Researcher: How does a binder cover an exposed hydrophobic patch while satisfying the serines and charged residues around it? That is the problem at this site on an anti-sigma factor antagonist from Ilumatobacter.

The target sequence: MDHQSDPSVDDLSVEADGNRLLVRGEIDAHTAPRLGQALEAIDGDVVLDLSETDFVDSSGLRVLVQHHQAFAARNSSMVIADPSSPVERVFELSSLDDFFDIRHS

The starting minibinder, of 94 residues: SYRFPDKVEGLSEKEQEALINQYLSLFDVMALVLKSGNAKEKIKKFAKKLAKVMKEQGLNLDLVIKEAEKYKKESDEFVKIMLDQFIKEVKALQ

The predicted pose of the binder on its target:
Amino acid sequence: MDHQSDPSVDDLSVEADGNRLLVRGEIDAHTAPRLGQALEAIDGDVVLDLSETDFVDSSGLRVLVQHHQAFAARNSSMVIADPSSPVERVFELSSLDDFFDIRHS
Amino acid sequence: SYRFPDKVEGLSEKEQEALINQYLSLFDVMALVLKSGNAKEKIKKFAKKLAKVMKEQGLNLDLVIKEAEKYKKESDEFVKIMLDQFIKEVKALQ
């Protein structure tokens, strides 16, 4: 349990339903490449559901910024849906809350 | 990795160093976002916000400055500019 804050291989799952990706766990340097691969597989717009994402660090934020820009560059959007409280706090601290397209249900 | 807590009461100097460096790594993220001619005002705003958050949490501001100077040495030129502004903002709060 105490080791779950480490960047480990098993701390992230990405569940796809069409163009909606449900992300569980932590997005960090170790796990962010898996999220990136899932985002790269999406054609058109994506809805990135972060409601079960426990945390995102600066490495995870970099991947999110890079992919947001990549979607925009091809005239598509990456929408972030329902970020968990810890993730929303990280967005606010980093001033990314105005950068991302964030929607709350 | 250490989460961003609301308060730092009870953290050792070493734990504060780790937290400070997590905050400082956000400048690397901001560098990706900021590539325009209007970056100067956004850099100042972000640096001021982060310095205020760190003070309000109770972080040792002398240690913050020390760690920011260390972080700056390994940073690219754009991040160095942001950290110089950040150090100014932290000193203004002392």

Modeller: It brings an N-terminal loop and two helices to the site. All structures and outcomes here are predictions, with no measurements behind them. Each round alters the best binder so far, the reference.

Researcher: Binder S25, in helix 1, hydrogen-bonds to target S58. How does S25L affect binding strength?

Modeller: Predicted binding strength decreases. Leucine rests against S58, but probably cannot repay the lost hydroxyl bond, even with new contacts nearby.

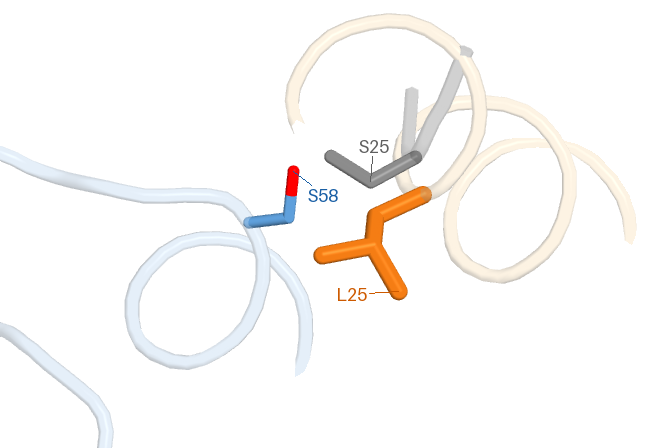
S25L beside target S58, with the old side chain gray, the new one orange and target residues blue. Dashes in these pictures mark polar contacts in a single prediction; only those that persist from model to model count as bonds in the text.

Researcher: Y23, in the same helix, lies against target L93. What does Y23W do to affinity?

Modeller: Computed affinity decreases. Tryptophan still meets L93, so its bulk finds no new partner; the contacts leave the decline unexplained.

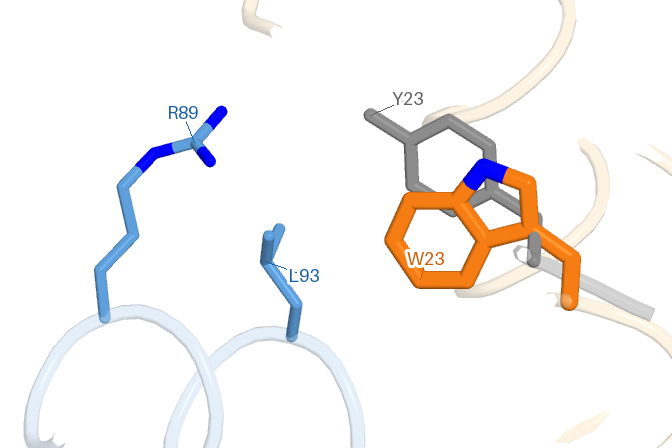
Y23W with target R89 and L93.

Researcher: F46, in binder helix 2, touches target S94. Should F46Y enhance or reduce affinity?

Modeller: It is expected to do neither. Tyrosine also reaches target S95, apparently to little benefit.

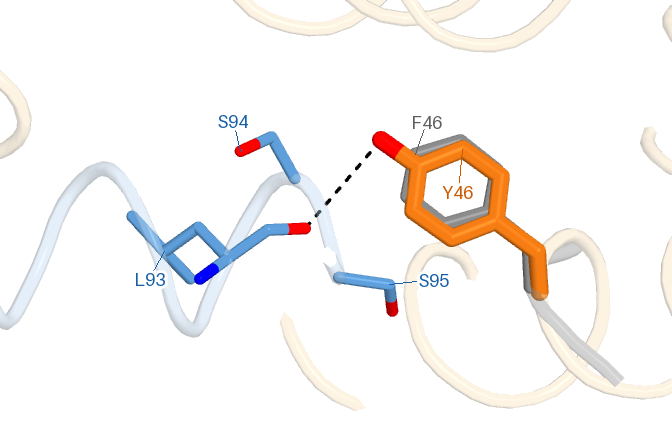
F46Y with target L93, S94 and S95.

Researcher: D6, in the binder's loop, forms a salt bridge with target R89. What is the impact of D6K?

Modeller: Modelled binding strength is about the same. Lysine finds no lasting partner, suggesting the bridge contributes little, as is common for ion pairs exposed to water.

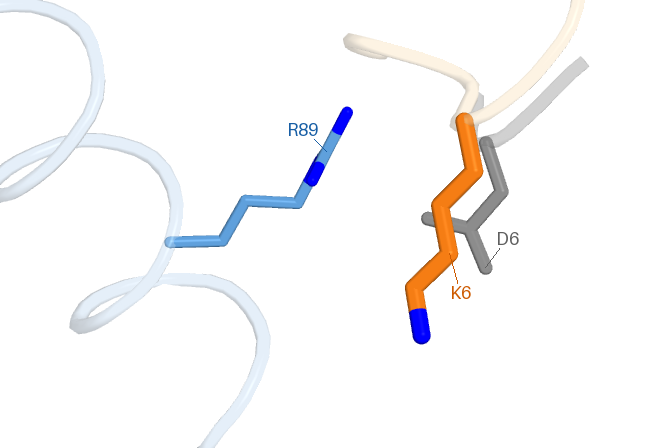
D6K with target R89.

Researcher: In helix 2, K49 and V53 both touch target L93, and K49 hydrogen-bonds to target S95 and the E92 backbone. What about K49E with V53T?

Modeller: Predicted affinity falls. Glutamate keeps none of those contacts, and threonine only grazes L93. Lost hydrogen bonds or lost nonpolar cover could be responsible; the two substitutions cannot be separated.

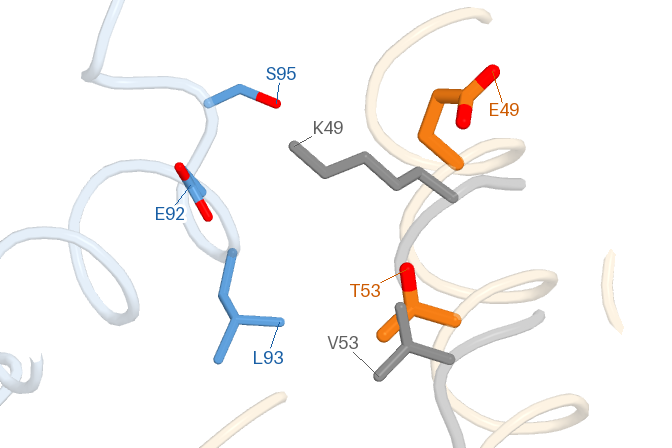
K49E and V53T with target E92, L93 and S95.

Researcher: Back at the bridge between binder D6 and target R89, is D6N enhancing or reducing?

Modeller: Neither, by prediction. Asparagine hydrogen-bonds to R89 instead. Together with the lysine result, this suggests the negative charge is dispensable.

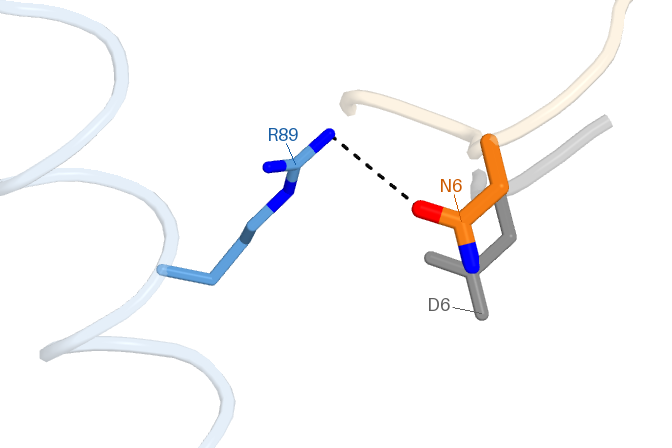
D6N with target R89.

Researcher: The binder's S1 just brushes target E26 and F55. Does S1F change binding strength?

Modeller: Computed binding strength is essentially unaffected. The ring makes no stable contact, perhaps because the chain end is mobile. The starting design remains the reference.

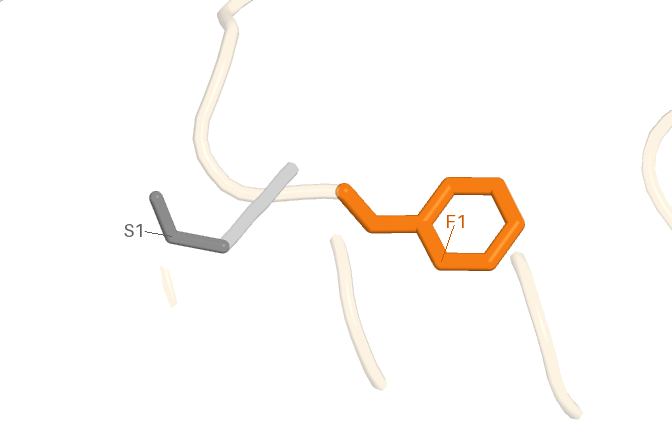
S1F, with the old binder laid onto the new pose and no target residue near enough to draw.

Researcher: Loop residue F4 sits against target F55, V90 and L93, with a backbone hydrogen bond to R89. K35, in helix 1, has no regular partner. How do F4W and K35R together affect affinity?

Modeller: Predicted affinity increases, and both enter the reference. W4 keeps the three hydrophobic partners, adds target D57 and hydrogen-bonds to the V56 backbone, while R35 stays unengaged. Indole's broader face and NH donor plausibly help, though this round alone cannot assign credit.

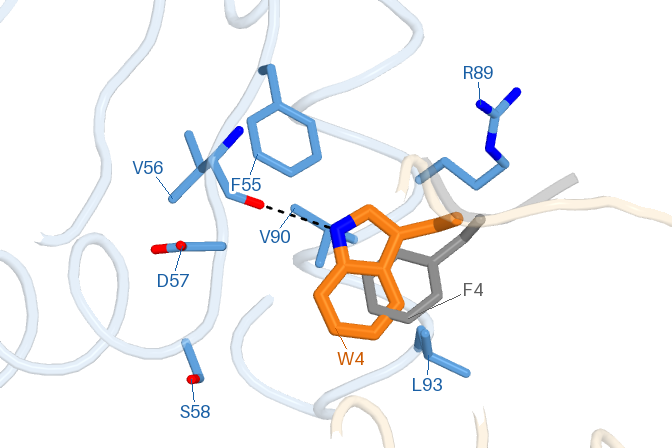
F4W with target F55, V56, D57, V90 and L93.

Researcher: On this reference, binder F46 still touches target S94. Would F46Y help or hurt here?

Modeller: Neither is expected, so F46 stays. Tyrosine meets target S95 instead, and binder K49 loses its packing against L93. The hydroxyl seems to offer no net gain.

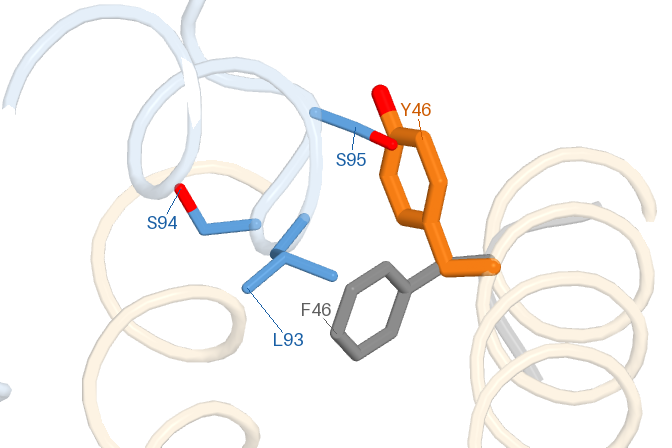
F46Y with target L93, S94 and S95.

Researcher: V33, in helix 1, nestles against target V65 and F99. What does V33L do to binding strength?

Modeller: It decreases in the model. Leucine adds target L96, but binder L26 loses target S94. The longer side chain may disturb how the helix sits.

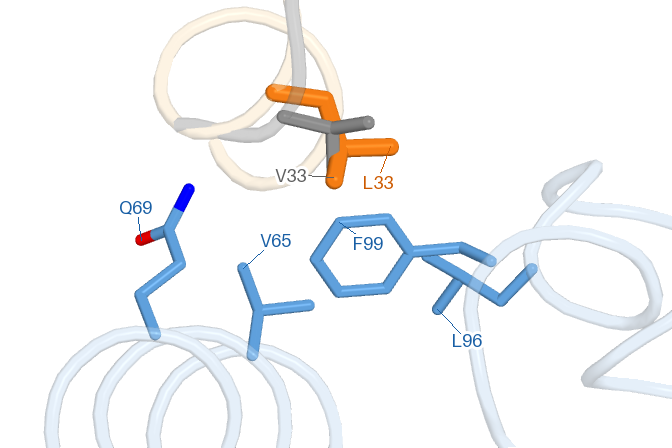
V33L with target V65, Q69, L96 and F99.

Researcher: Binder S25 hydrogen-bonds to target S58, while M30, along the same helix, skims target S94 and L96. What is the effect of S25V with M30Q?

Modeller: Computed affinity drops. Valine touches S58 and glutamine bonds to the S94 backbone, but binder L26 loses target L93 and binder V29 loses S58. Removing the serine hydroxyl may be costly, as with S25L, although M30Q could contribute.

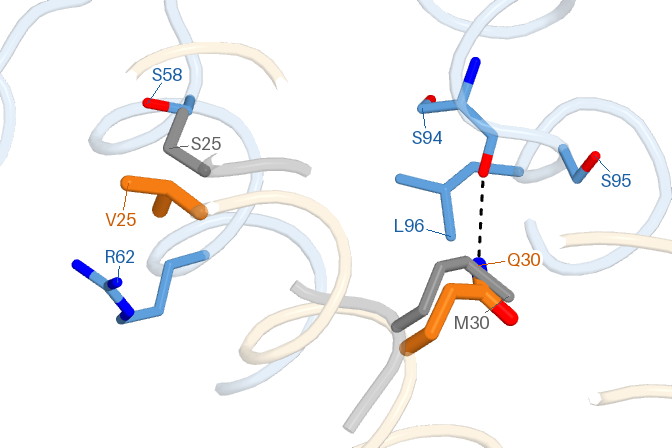
S25V and M30Q with target S58, R62, S94, S95 and L96.

Researcher: L32, in helix 1, contacts target R62, V65 and Q66, and its backbone bonds to Q69. Is L32P enhancing or reducing?

Modeller: It is expected to be enhancing, and joins the reference. Proline only grazes V65 and Q69. Binder V29 gains target R62 and binder M30 gains L96, while binder L26 loses L93. Proline usually disrupts helices and might reseat this one, but the contacts give no clear explanation.

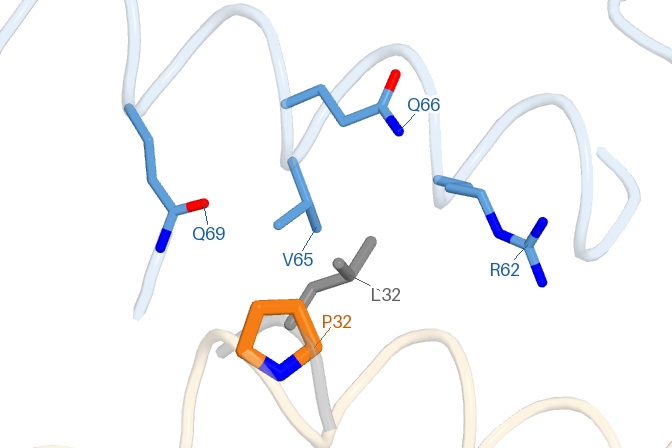
L32P with target R62, V65, Q66 and Q69.

Researcher: In helix 1, L26 now touches target S94, and V29 touches target S58, L61 and R62. How does L26K with V29G affect binding strength?

Modeller: Predicted binding strength falls sharply, and no reliable bound arrangement emerges. Lysine brings charge to a greasy surface, while glycine removes packing and loosens helices. Either could be responsible.

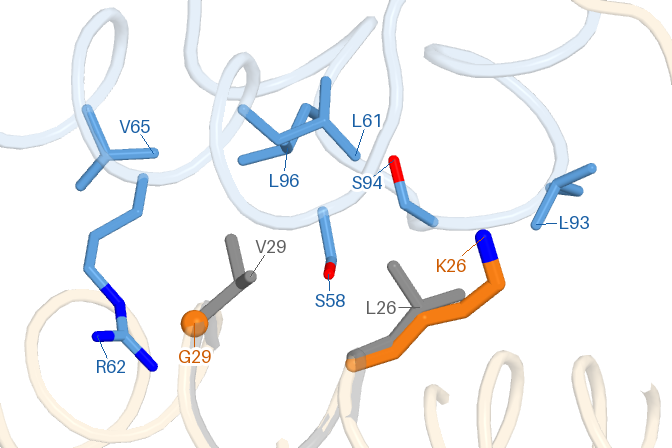
L26K and V29G laid onto the earlier design's pose, near target S58, L61, R62, L93 and S94.

Researcher: Binder R35 has no persistent target contact. What does reverting it, R35K, do?

Modeller: There is no discernible effect on predicted affinity, and lysine is equally unengaged. That points to F4W as the source of the earlier paired gain. The reference keeps R35.

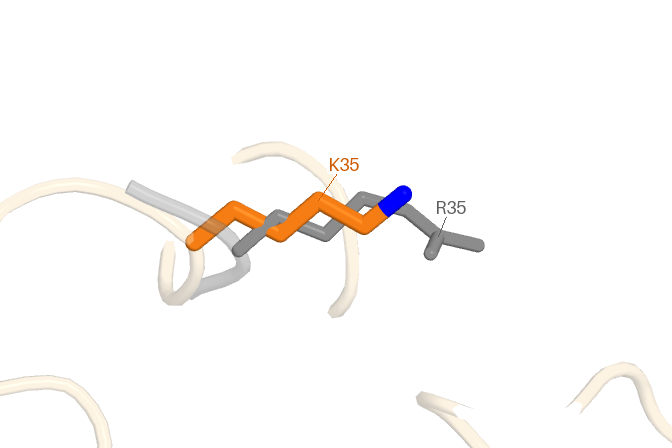
R35K, with no target residue near enough to draw.

Researcher: In helix 1, D28 brushes target R62, and V29 lies against S58, L61 and R62. Would D28Q with V29Y enhance or reduce affinity?

Modeller: The pair is expected to reduce it greatly. Q28 has no steady partner and Y29 keeps only R62. The binder shifts: its R3 loses a salt bridge to target E26, and its W4 trades target F55 and V56 for S58 and L61. Tyrosine may be too bulky, though it is not tested alone.

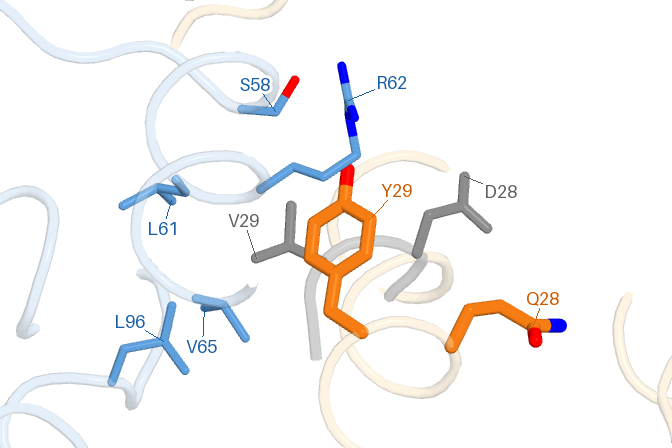
D28Q and V29Y with target S58, L61, R62, V65 and L96.

Researcher: Binder L26 rests against target S94. What is the impact of L26F?

Modeller: Modelled binding strength increases, making this the reference. Phenylalanine reaches target L61, V90 and L93 as well as S94, and binder F46 gains target S95. The ring probably fills hydrophobic space that leucine leaves open.

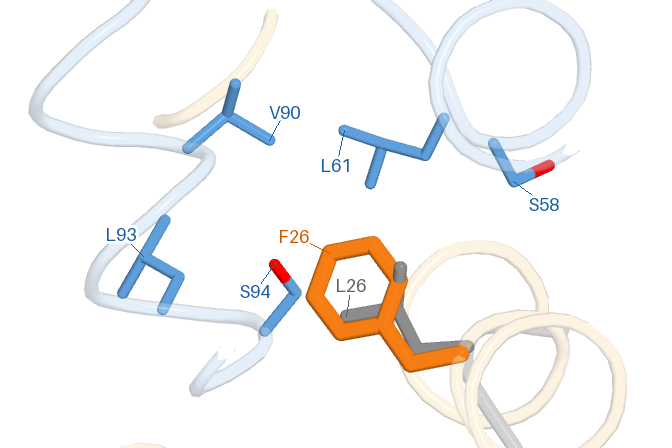
L26F with target S58, L61, V90, L93 and S94.

Researcher: Binder V33 still contacts target V65 and F99. How does V33A affect affinity?

Modeller: Computed affinity decreases steeply. Alanine keeps F99 but exchanges V65 for target Q69. Despite some gains nearby, the binder's loop loses W4's contacts with target F55 and V56, and P5's bond to target R89. Since leucine also fares worse, valine's size and shape may position the whole binder.

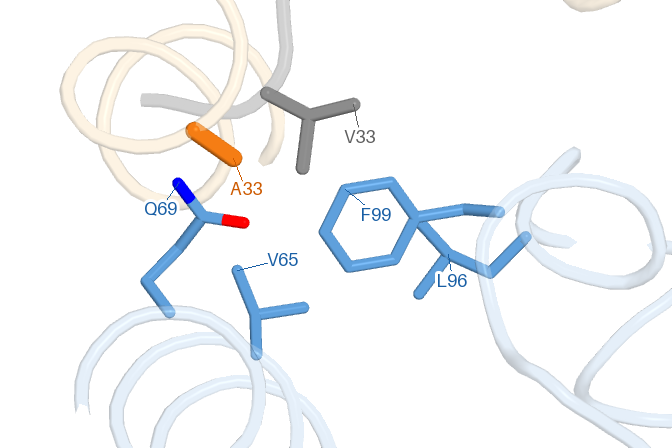
V33A with target V65, Q69, L96 and F99.

Researcher: Which design comes out best overall?

Modeller: The one carrying F4W, L26F, L32P and K35R. It is predicted to bind far better than the start, with a confidently modelled interface.

Its sequence: SYRWPDKVEGLSEKEQEALINQYLSFFDVMAPVLRSGNAKEKIKKFAKKLAKVMKEQGLNLDLVIKEAEKYKKESDEFVKIMLDQFIKEVKALQ

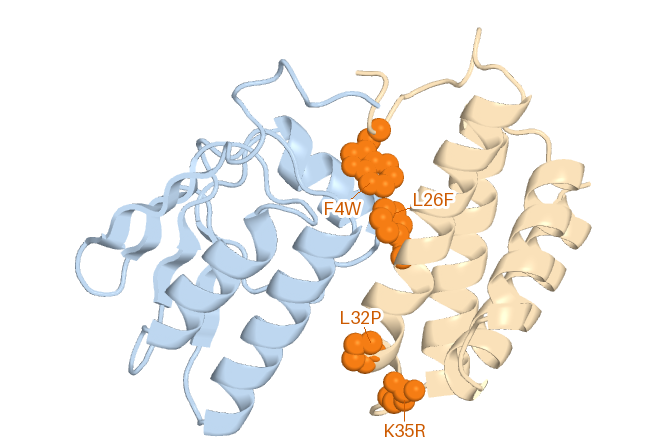
The final complex, with the target pale blue, the binder pale orange and side chains that differ from the start as orange spheres.

Researcher: What does this target want from a binder?

Modeller: The predictions favor aromatic rings at binder positions 4 and 26, which together cover target F55, L61, V90 and L93, with tryptophan also bonding to the V56 backbone. They favor valine at binder position 33, proline over leucine at 32, and probably a compact hydrophobic residue at 29. Around that core, they support keeping binder S25 for its hydrogen bond to target S58, and the binder's K49 and V53 pair against target E92 and L93.

Binder positions 1, 6, 35 and 46 tolerate the substitutions tried. The predictions argue against tryptophan at 23, resizing 33 or making 25 hydrophobic. On the less certain evidence of paired substitutions, they also discourage charge at 26 and glycine or a large ring at 29.